User: The target is an N-acetyltransferase domain-containing protein from Eubacteriales: MVELVKVEKNDLEELTDIAIESFLEDKNKYGNFPPLIDIDNHKLRYIDKGYAYNIVHNGKVIGGTCIFSNGNDNYTLGSIFIHPSSQNKGIGQEVISLIEANFPNAKKWTLDTPYKSFRNHHFYEKMGYVKIGEEFPDKSSDFRLFLYEKIM

The starting design is this 73-residue minibinder: MSEAARKEAELLERKIESVGEMLELVEAKVAKLKRTGASKEKLRDVQMLAEYFRKGLADFKARYEQVMRENPN

The two are predicted to dock like this:
């Protein structure tokens, strides 16, 4: 059973440990840490910026997520990170469903994700998100953020 | 300042903030691993991650300063 439990300050060390393990696993699998432009998906500034939740599976914290309100029942999905030992078990899909259920009045969900984060693209598209655009936030590089949206 | 320069500066400000905060958390973890006598392999791995963030933060700060210098108000 996956649950979302509000993050408190005492939870931050454990969530940081999970985020660190996720970074180390990426280096192990791909030879490099994730590009720093992608690191916003692992933000741990939860308490004063929006809704932050522990992802709890069978009573154990396995990751975290954050959501931001944009007003008018529009929300941004800021991040989802899950401990490597719990990845690829359908948990990410279950988390998205729980987030959407916890905000039943939401009219629209948005997110951005780096253009080379192909696993994220496939994951969000599978959950009903549609790419609606791109931004070029760094003119000195080819880096892009893909913009995704789900109308409820 | 041009629209493009403004957008780049805003992105860099966000990255400096988020990477800086993550670096602080990772550095606190390094200190804890030293105090608790964690394995040398674990300590080196986390130290490597901290250095990755440190370098990236410095690079973002340097780019931010360049953008502001080249695009005066």
């Amino acid at each position: 059973m996956v649950e979302l439990v509000k993050v408190e300050k005492n939870d931050l060390e454990e969530l940081t440990d999970i985020a660190i393990e996720s970074f180390l696993e990426d280096k192990n699998k791909y030879g490099n840490f994730p590009p720093l432009i992608d690191i916003d998906n692992h933000k741990l500034r939860y308490i004063d910026k929006g809704y932050a939740y522990n992802i709890v599976h069978n009573g154990k914290v396995i990751g975290g997520t954050c959501i931001f309100s944009n007003g008018n029942d529009n929300y941004t999905l800021g991040s989802i990170f899950i401990h490597p030992s719990s990845q690829n078990k359908g948990i990410g899909q279950e988390v998205i469903s729980l987030i959407e259920a916890n905000f039943p009045n939401a009219k629209k969900w948005t997110l951005d994700t780096p253009y080379k984060s192909f696993r994220n693209h496939h994951f969000y598209e599978k959950m009903g998100y549609v790419k609606i655009g791109e931004e070029f936030p760094d003119k000195s590089s080819d880096f892009r953020l893909f913009l995704y949206e789900k109308i409820m | 300042m041009s629209e493009a320069a403004r957008k780049e500066a805003e992105l860099l400000e966000r990255k400096i903030e988020s990477v800086g905060e993550m670096l602080e958390l990772v550095e606190a973890k390094v200190a804890k691993l030293k105090r608790t006598g964690a394995s040398k392999e674990k300590l080196r791995d986390v130290q490597m991650l901290a250095e990755y963030f440190r370098k990236g933060l410095a690079d973002f700060k340097a780019r931010y300063e360049q953008v502001m210098r080249e695009n005066p108000n």

How does it sit on the target?

Model: All structures and binding outcomes here are computed, not measured. The binder lays two helices against the target. On helix 1, L25 and V26 cover target T16, L44 and I20, while charged side chains pair with target E13, D17, D40 and R45. On helix 2, L49, Y52 and F53 meet a hydrophobic patch that includes target F23, F33 and L36.

User: True or false: with K42R, the binder no longer binds as well as the baseline, our best design so far.

Model: False; it is predicted to bind about as well. On helix 2, either side chain forms a salt bridge with target E21, so the positive charge is probably what counts. The baseline stays.

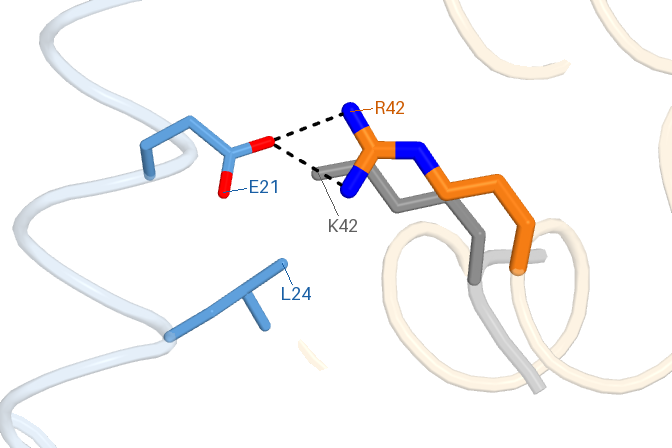
K42R near target E21 and L24, with the old side chain gray, the new one orange and target residues blue. The close-ups each come from a single predicted structure, whose polar contacts are dashed; the discussion ignores those that don't recur across predictions.

User: Is the binder improved by E17Q?

Model: It appears not; predicted binding hardly moves. Binder E17, on helix 1, pairs with target R45, whereas neutral glutamine finds no lasting partner. That salt bridge seems dispensable, though a new contact between binder F60 and target I37 may compensate. E17 stays.

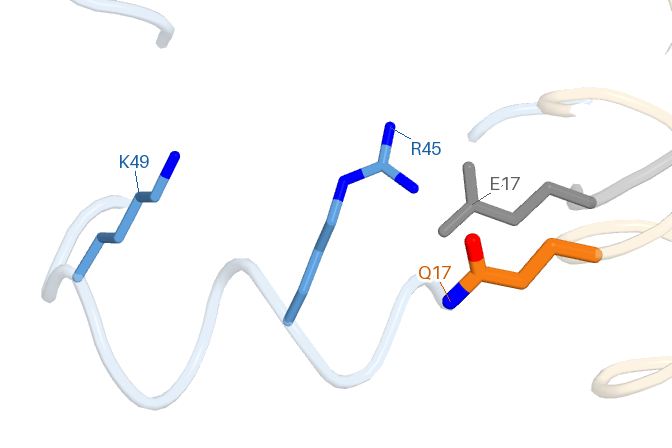
E17Q with target R45 and K49.

User: Does the G56V mutant bind more tightly than the baseline?

Model: No; predicted binding is much weaker. The helix 2 glycine only grazes target L36. Valine rests against it, but binder F53 loses its own contact with L36, suggesting that the added bulk crowds out better packing.

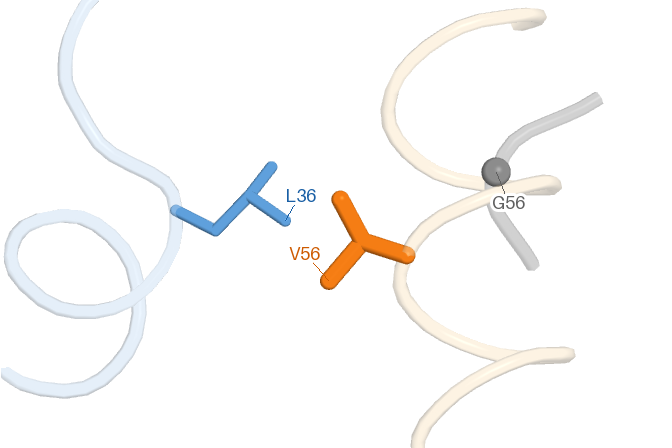
G56V beside target L36.

User: How would you characterise the impact of Y52H on the bound state?

Model: The modelled bound state is stabilised, and this mutant becomes the baseline. Like tyrosine, histidine lies against target F33 and L36 and hydrogen-bonds to the backbone of P34. The gains come elsewhere: binder L11 reaches target L145, and binder R14 pairs with target D112. Binder K15 also moves its backbone hydrogen bond from target I37 to L36. The smaller ring may let helix 1 settle differently.

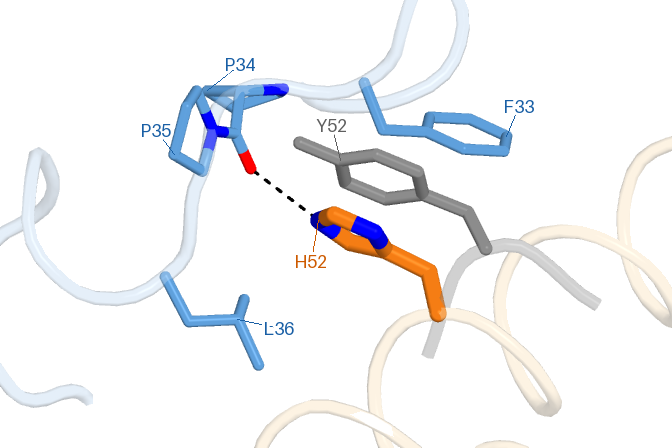
Y52H with target F33, P34, P35 and L36.

User: After R14Y, does the binder attach better than before?

Model: No, it is predicted to attach less well. Tyrosine packs and hydrogen-bonds with target Y46, but gives up the salt bridge to target D112. Next door, binder K15 loses its hold on target I39 and N41. The aromatic contact apparently cannot repay those losses.

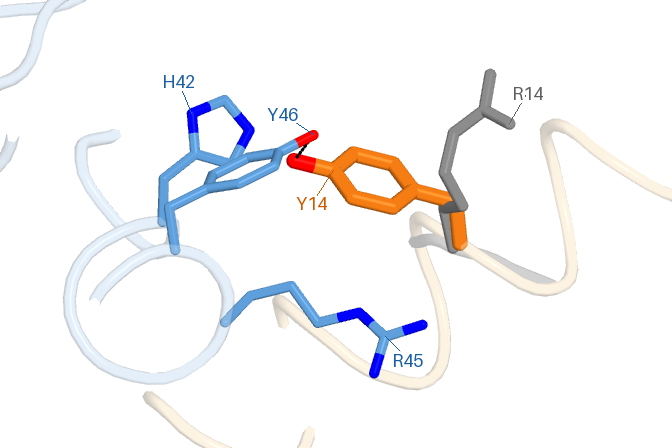
R14Y with target H42, R45 and Y46, the old binder overlaid on the new pose.

User: Is the L49Q mutant a stronger or weaker binder than the baseline?

Model: Far weaker, by prediction. Binder L49 sits among target I20, F23 and F33, and with glutamine no reliable binding pose emerges. A polar amide is probably costly to bury among these greasy side chains.

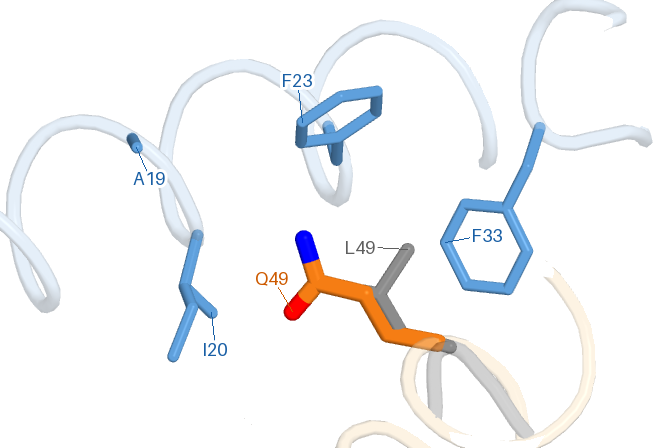
L49Q overlaid on the earlier design's pose, with target A19, I20, F23 and F33.

User: True or false: with F53Y, the binder no longer binds as well as the baseline.

Model: True, it is predicted to bind much less well. Binder F53 touches target F23 and L36; tyrosine keeps only L36. The binder shifts, and helix 1 loses its contacts with target L145 and D112. There may be no room for a hydroxyl in this nonpolar spot.

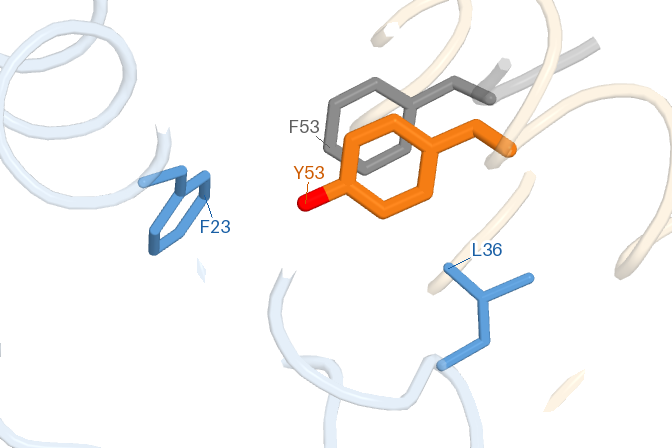
F53Y with target F23 and L36.

User: Is the binder improved by F53L?

Model: It appears not; predicted binding worsens. Leucine only brushes target L36 and I39 and misses F23, which binder M22 now contacts. Together with the tyrosine result, this suggests the site needs both the reach and the nonpolar character of phenylalanine.

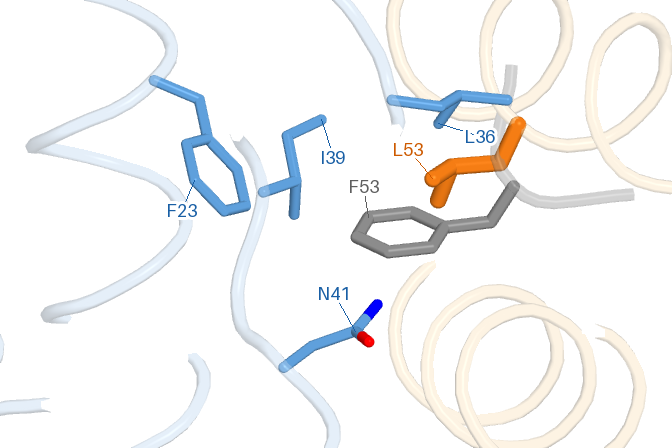
F53L with target F23, L36, I39 and N41.

User: Does the S18H mutant bind more tightly than the baseline?

Model: No; computed binding is weaker. Binder S18 hydrogen-bonds to target N41. Histidine touches N41 and F68 but lacks that bond, while binder E17 and E21 lose contacts with target K43 and L44. A small side chain probably lets this loop lie closer to helix 1.

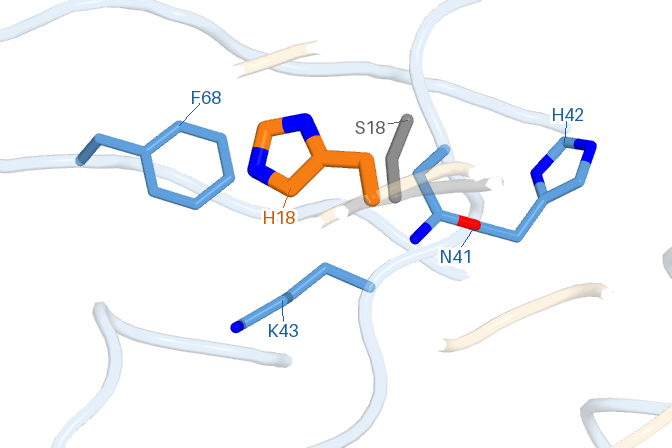
S18H with target N41, H42, K43 and F68.

User: What does L49I do to the bound state?

Model: The modelled bound state is strongly destabilised. Isoleucine still touches target I20, F23 and F33 and adds L24, so its contacts do not explain the drop. Branching next to the backbone may suit the helix or the pocket poorly. Hydrophobicity alone does not seem to be enough.

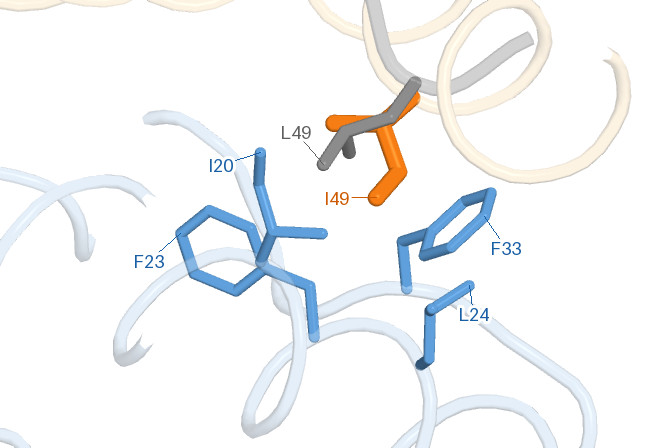
L49I with target I20, F23, L24 and F33.

User: After L25F, does the binder attach better?

Model: No, it is expected to attach far less well. Binder L25 fits against target T16 and L44, while phenylalanine retains only T16. The pose moves, breaking contacts with target L145 and D112 further along helix 1. The ring is probably too bulky here.

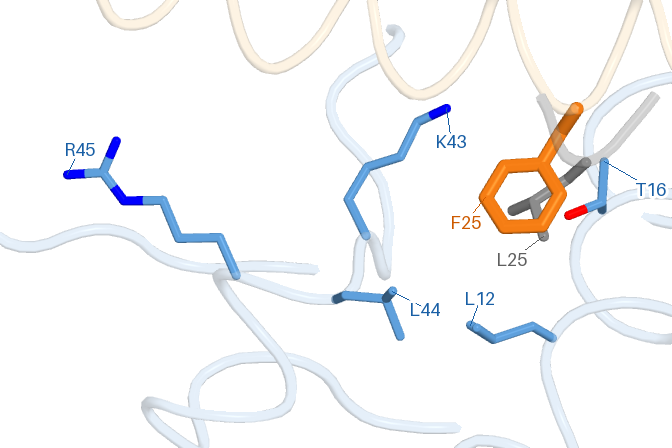
L25F with target L12, T16, K43, L44 and R45.

User: Is the E8H mutant stronger or weaker than the baseline?

Model: Stronger, according to the prediction, so it becomes the baseline, carrying Y52H + E8H. Glutamate, near the start of helix 1, scarcely reaches target P137. Histidine packs against both P137 and D138, and binder L11 gains contact with target I37. A ring plausibly suits the proline, and removing a negative charge near D138 may help too.

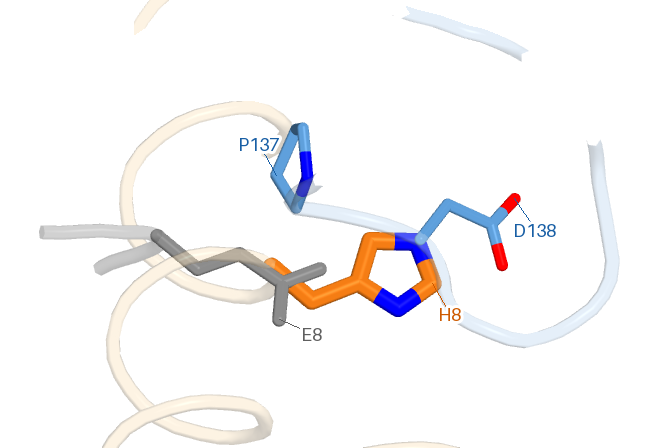
E8H with target P137 and D138.

User: True or false: with E21K, the binder no longer binds as well as this baseline.

Model: True, it is predicted to bind less well. Binder E21 forms salt bridges with target K43 and R45 and accepts backbone hydrogen bonds from L44 and R45. Lysine trades all this for a pairing with target D48. It cannot accept those hydrogen bonds, and this basic stretch likely prefers an acid.

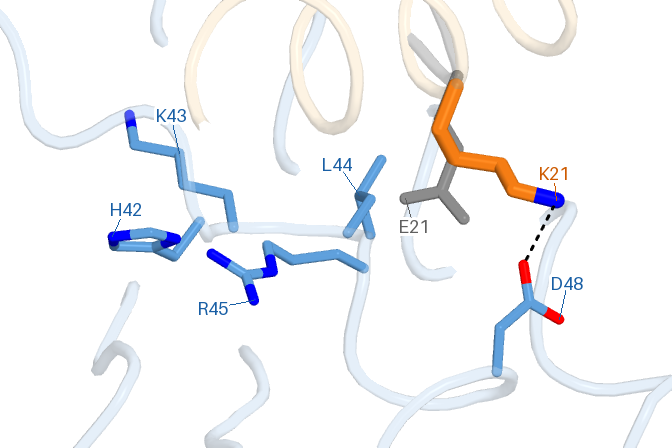
E21K with target H42, K43, L44, R45 and D48.

User: Is the binder improved by H8R?

Model: It appears not; modelled binding worsens. Arginine abandons the packing on target P137 and D138 and brings its positive charge near target K139, where repulsion is likely. A compact, mostly neutral ring seems to suit this loop better than either glutamate or arginine.

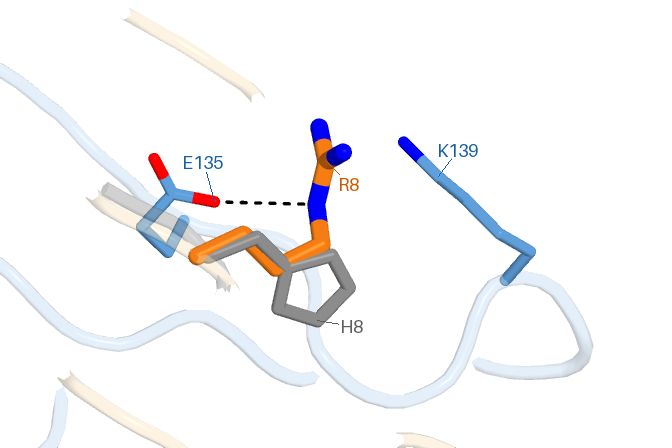
H8R with target E135 and K139, the old binder overlaid on the new pose.

User: Does the K29H mutant bind more tightly than the baseline?

Model: No; predicted binding is much weaker. Histidine still lies against target D17 and I20, but a hydrogen bond replaces lysine's salt bridge to D17. The start of helix 1 also loses contacts with target D138 and K139. A long, charged side chain may be needed to hold the helix in place.

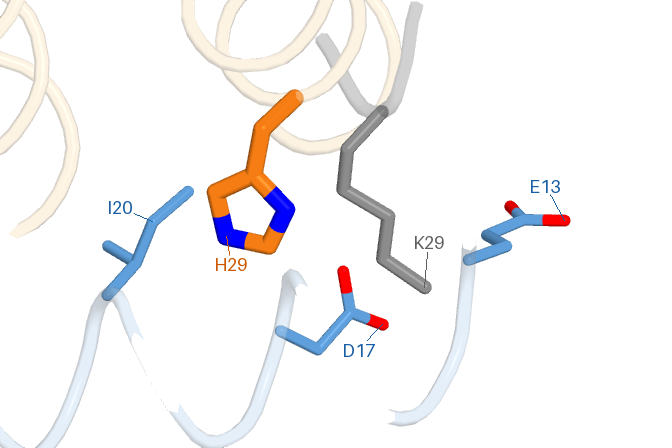
K29H with target E13, D17 and I20.

User: How does F53L affect the bound state on the present baseline?

Model: The computed bound state is strongly destabilised, a larger setback than before. Leucine again misses target F23 and only skims L36 and I39. This time binder A4, K7 and H8 also lose contacts with target K139, E135 and P137, so packing on helix 2 appears to support distant parts of helix 1.

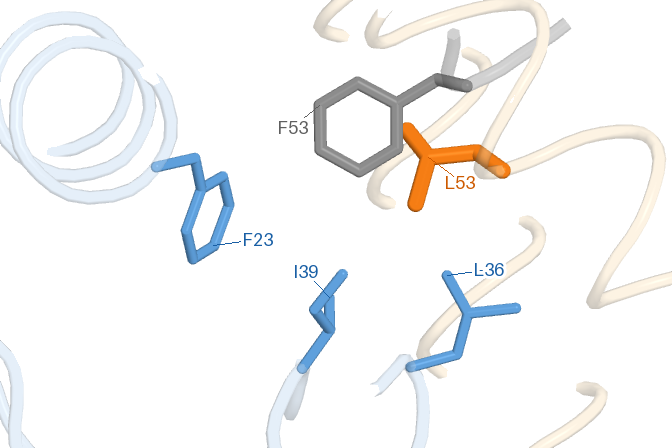
F53L with target F23, L36 and I39.

User: After K32I, does the binder attach better?

Model: No, the prediction is about as before. Binder K32 forms a salt bridge with target E13, which isoleucine hardly reaches. This pairing lies toward the edge of the interface, where water probably weakens its contribution. The baseline keeps K32.

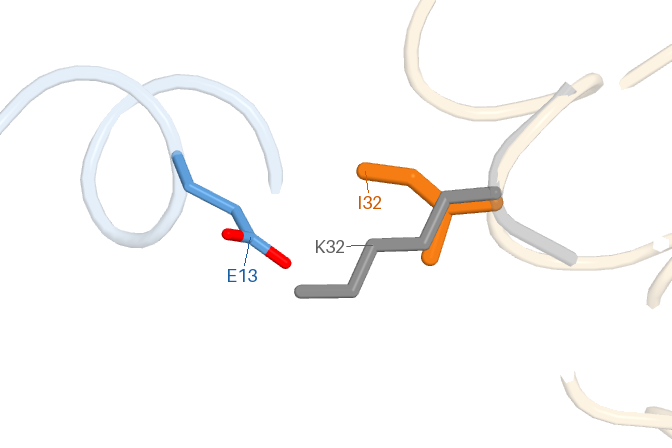
K32I beside target E13.

User: Is the V19K mutant stronger or weaker than the baseline?

Model: Much weaker, as modelled. Binder V19 rests on target L36. Lysine keeps that contact, reaches target I39 and hydrogen-bonds to its backbone, yet helix 1 loses contacts with target I37, E135 and K139. Placing a charge among hydrophobic residues likely costs more than the hydrogen bond returns.

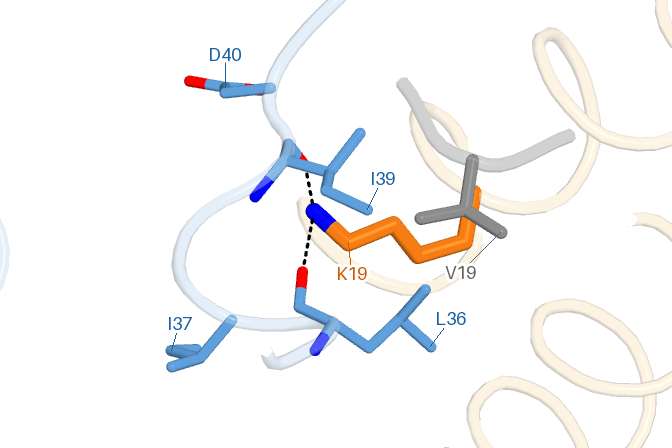
V19K with target L36, I37, I39 and D40.

User: True or false: with L11R, the binder no longer binds as well as the baseline.

Model: True, it is predicted to bind far less well. Binder L11 nestles against target I37, P137 and F143. Arginine instead forms salt bridges with target D112 and E135, while binder K7 loses its own bridge to E135. The new pairings seem a poor substitute for the hydrophobic packing.

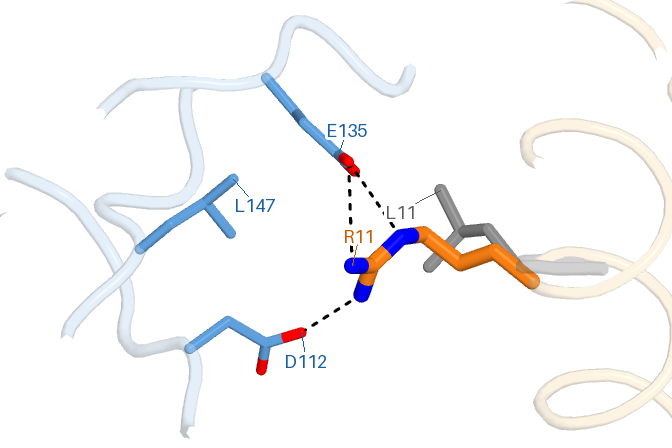
L11R with target D112, E135 and L147, the old binder overlaid on the new pose.

User: Which design comes out best overall?

Model: The one carrying Y52H + E8H, which is predicted to bind far better than the start, with a confidently modelled interface. Its sequence is: MSEAARKHAELLERKIESVGEMLELVEAKVAKLKRTGASKEKLRDVQMLAEHFRKGLADFKARYEQVMRENPN

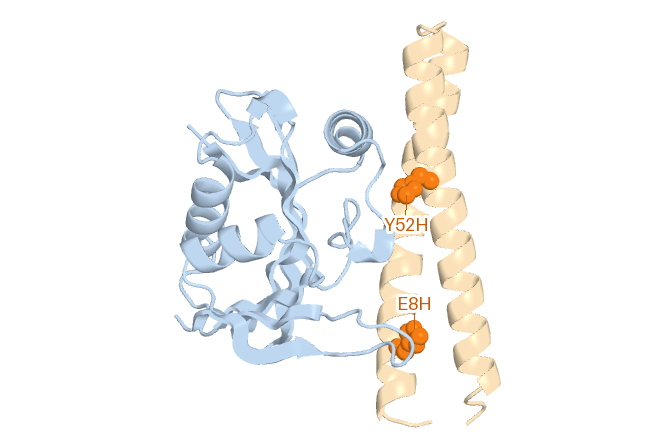
The final complex, with the target pale blue, the binder pale orange and the side chains that differ from the start as orange spheres.

User: What does this target want from a binder?

Model: The predictions favor closely fitted hydrophobic side chains. On helix 2, that means L49 against target I20, F23 and F33, and F53 against target F23 and L36. On helix 1, it means L11 against target I37, P137 and F143, V19 on target L36, and L25 on target T16 and L44.

Around these, they favor histidine at binder position 52, by target F33 and P34, and at position 8, by target P137 and D138. The binder's useful charges appear to be R14 toward target D112, E21 toward target K43 and R45, and K29 toward target D17. Binder positions 17, 32 and 42 tolerate the changes tried.

The predictions argue against adding bulk at binder S18, L25 or G56, putting polar groups into the hydrophobic sites, placing like charges together, and reshaping L49 or F53 even conservatively. A new contact is not enough if it displaces a better one.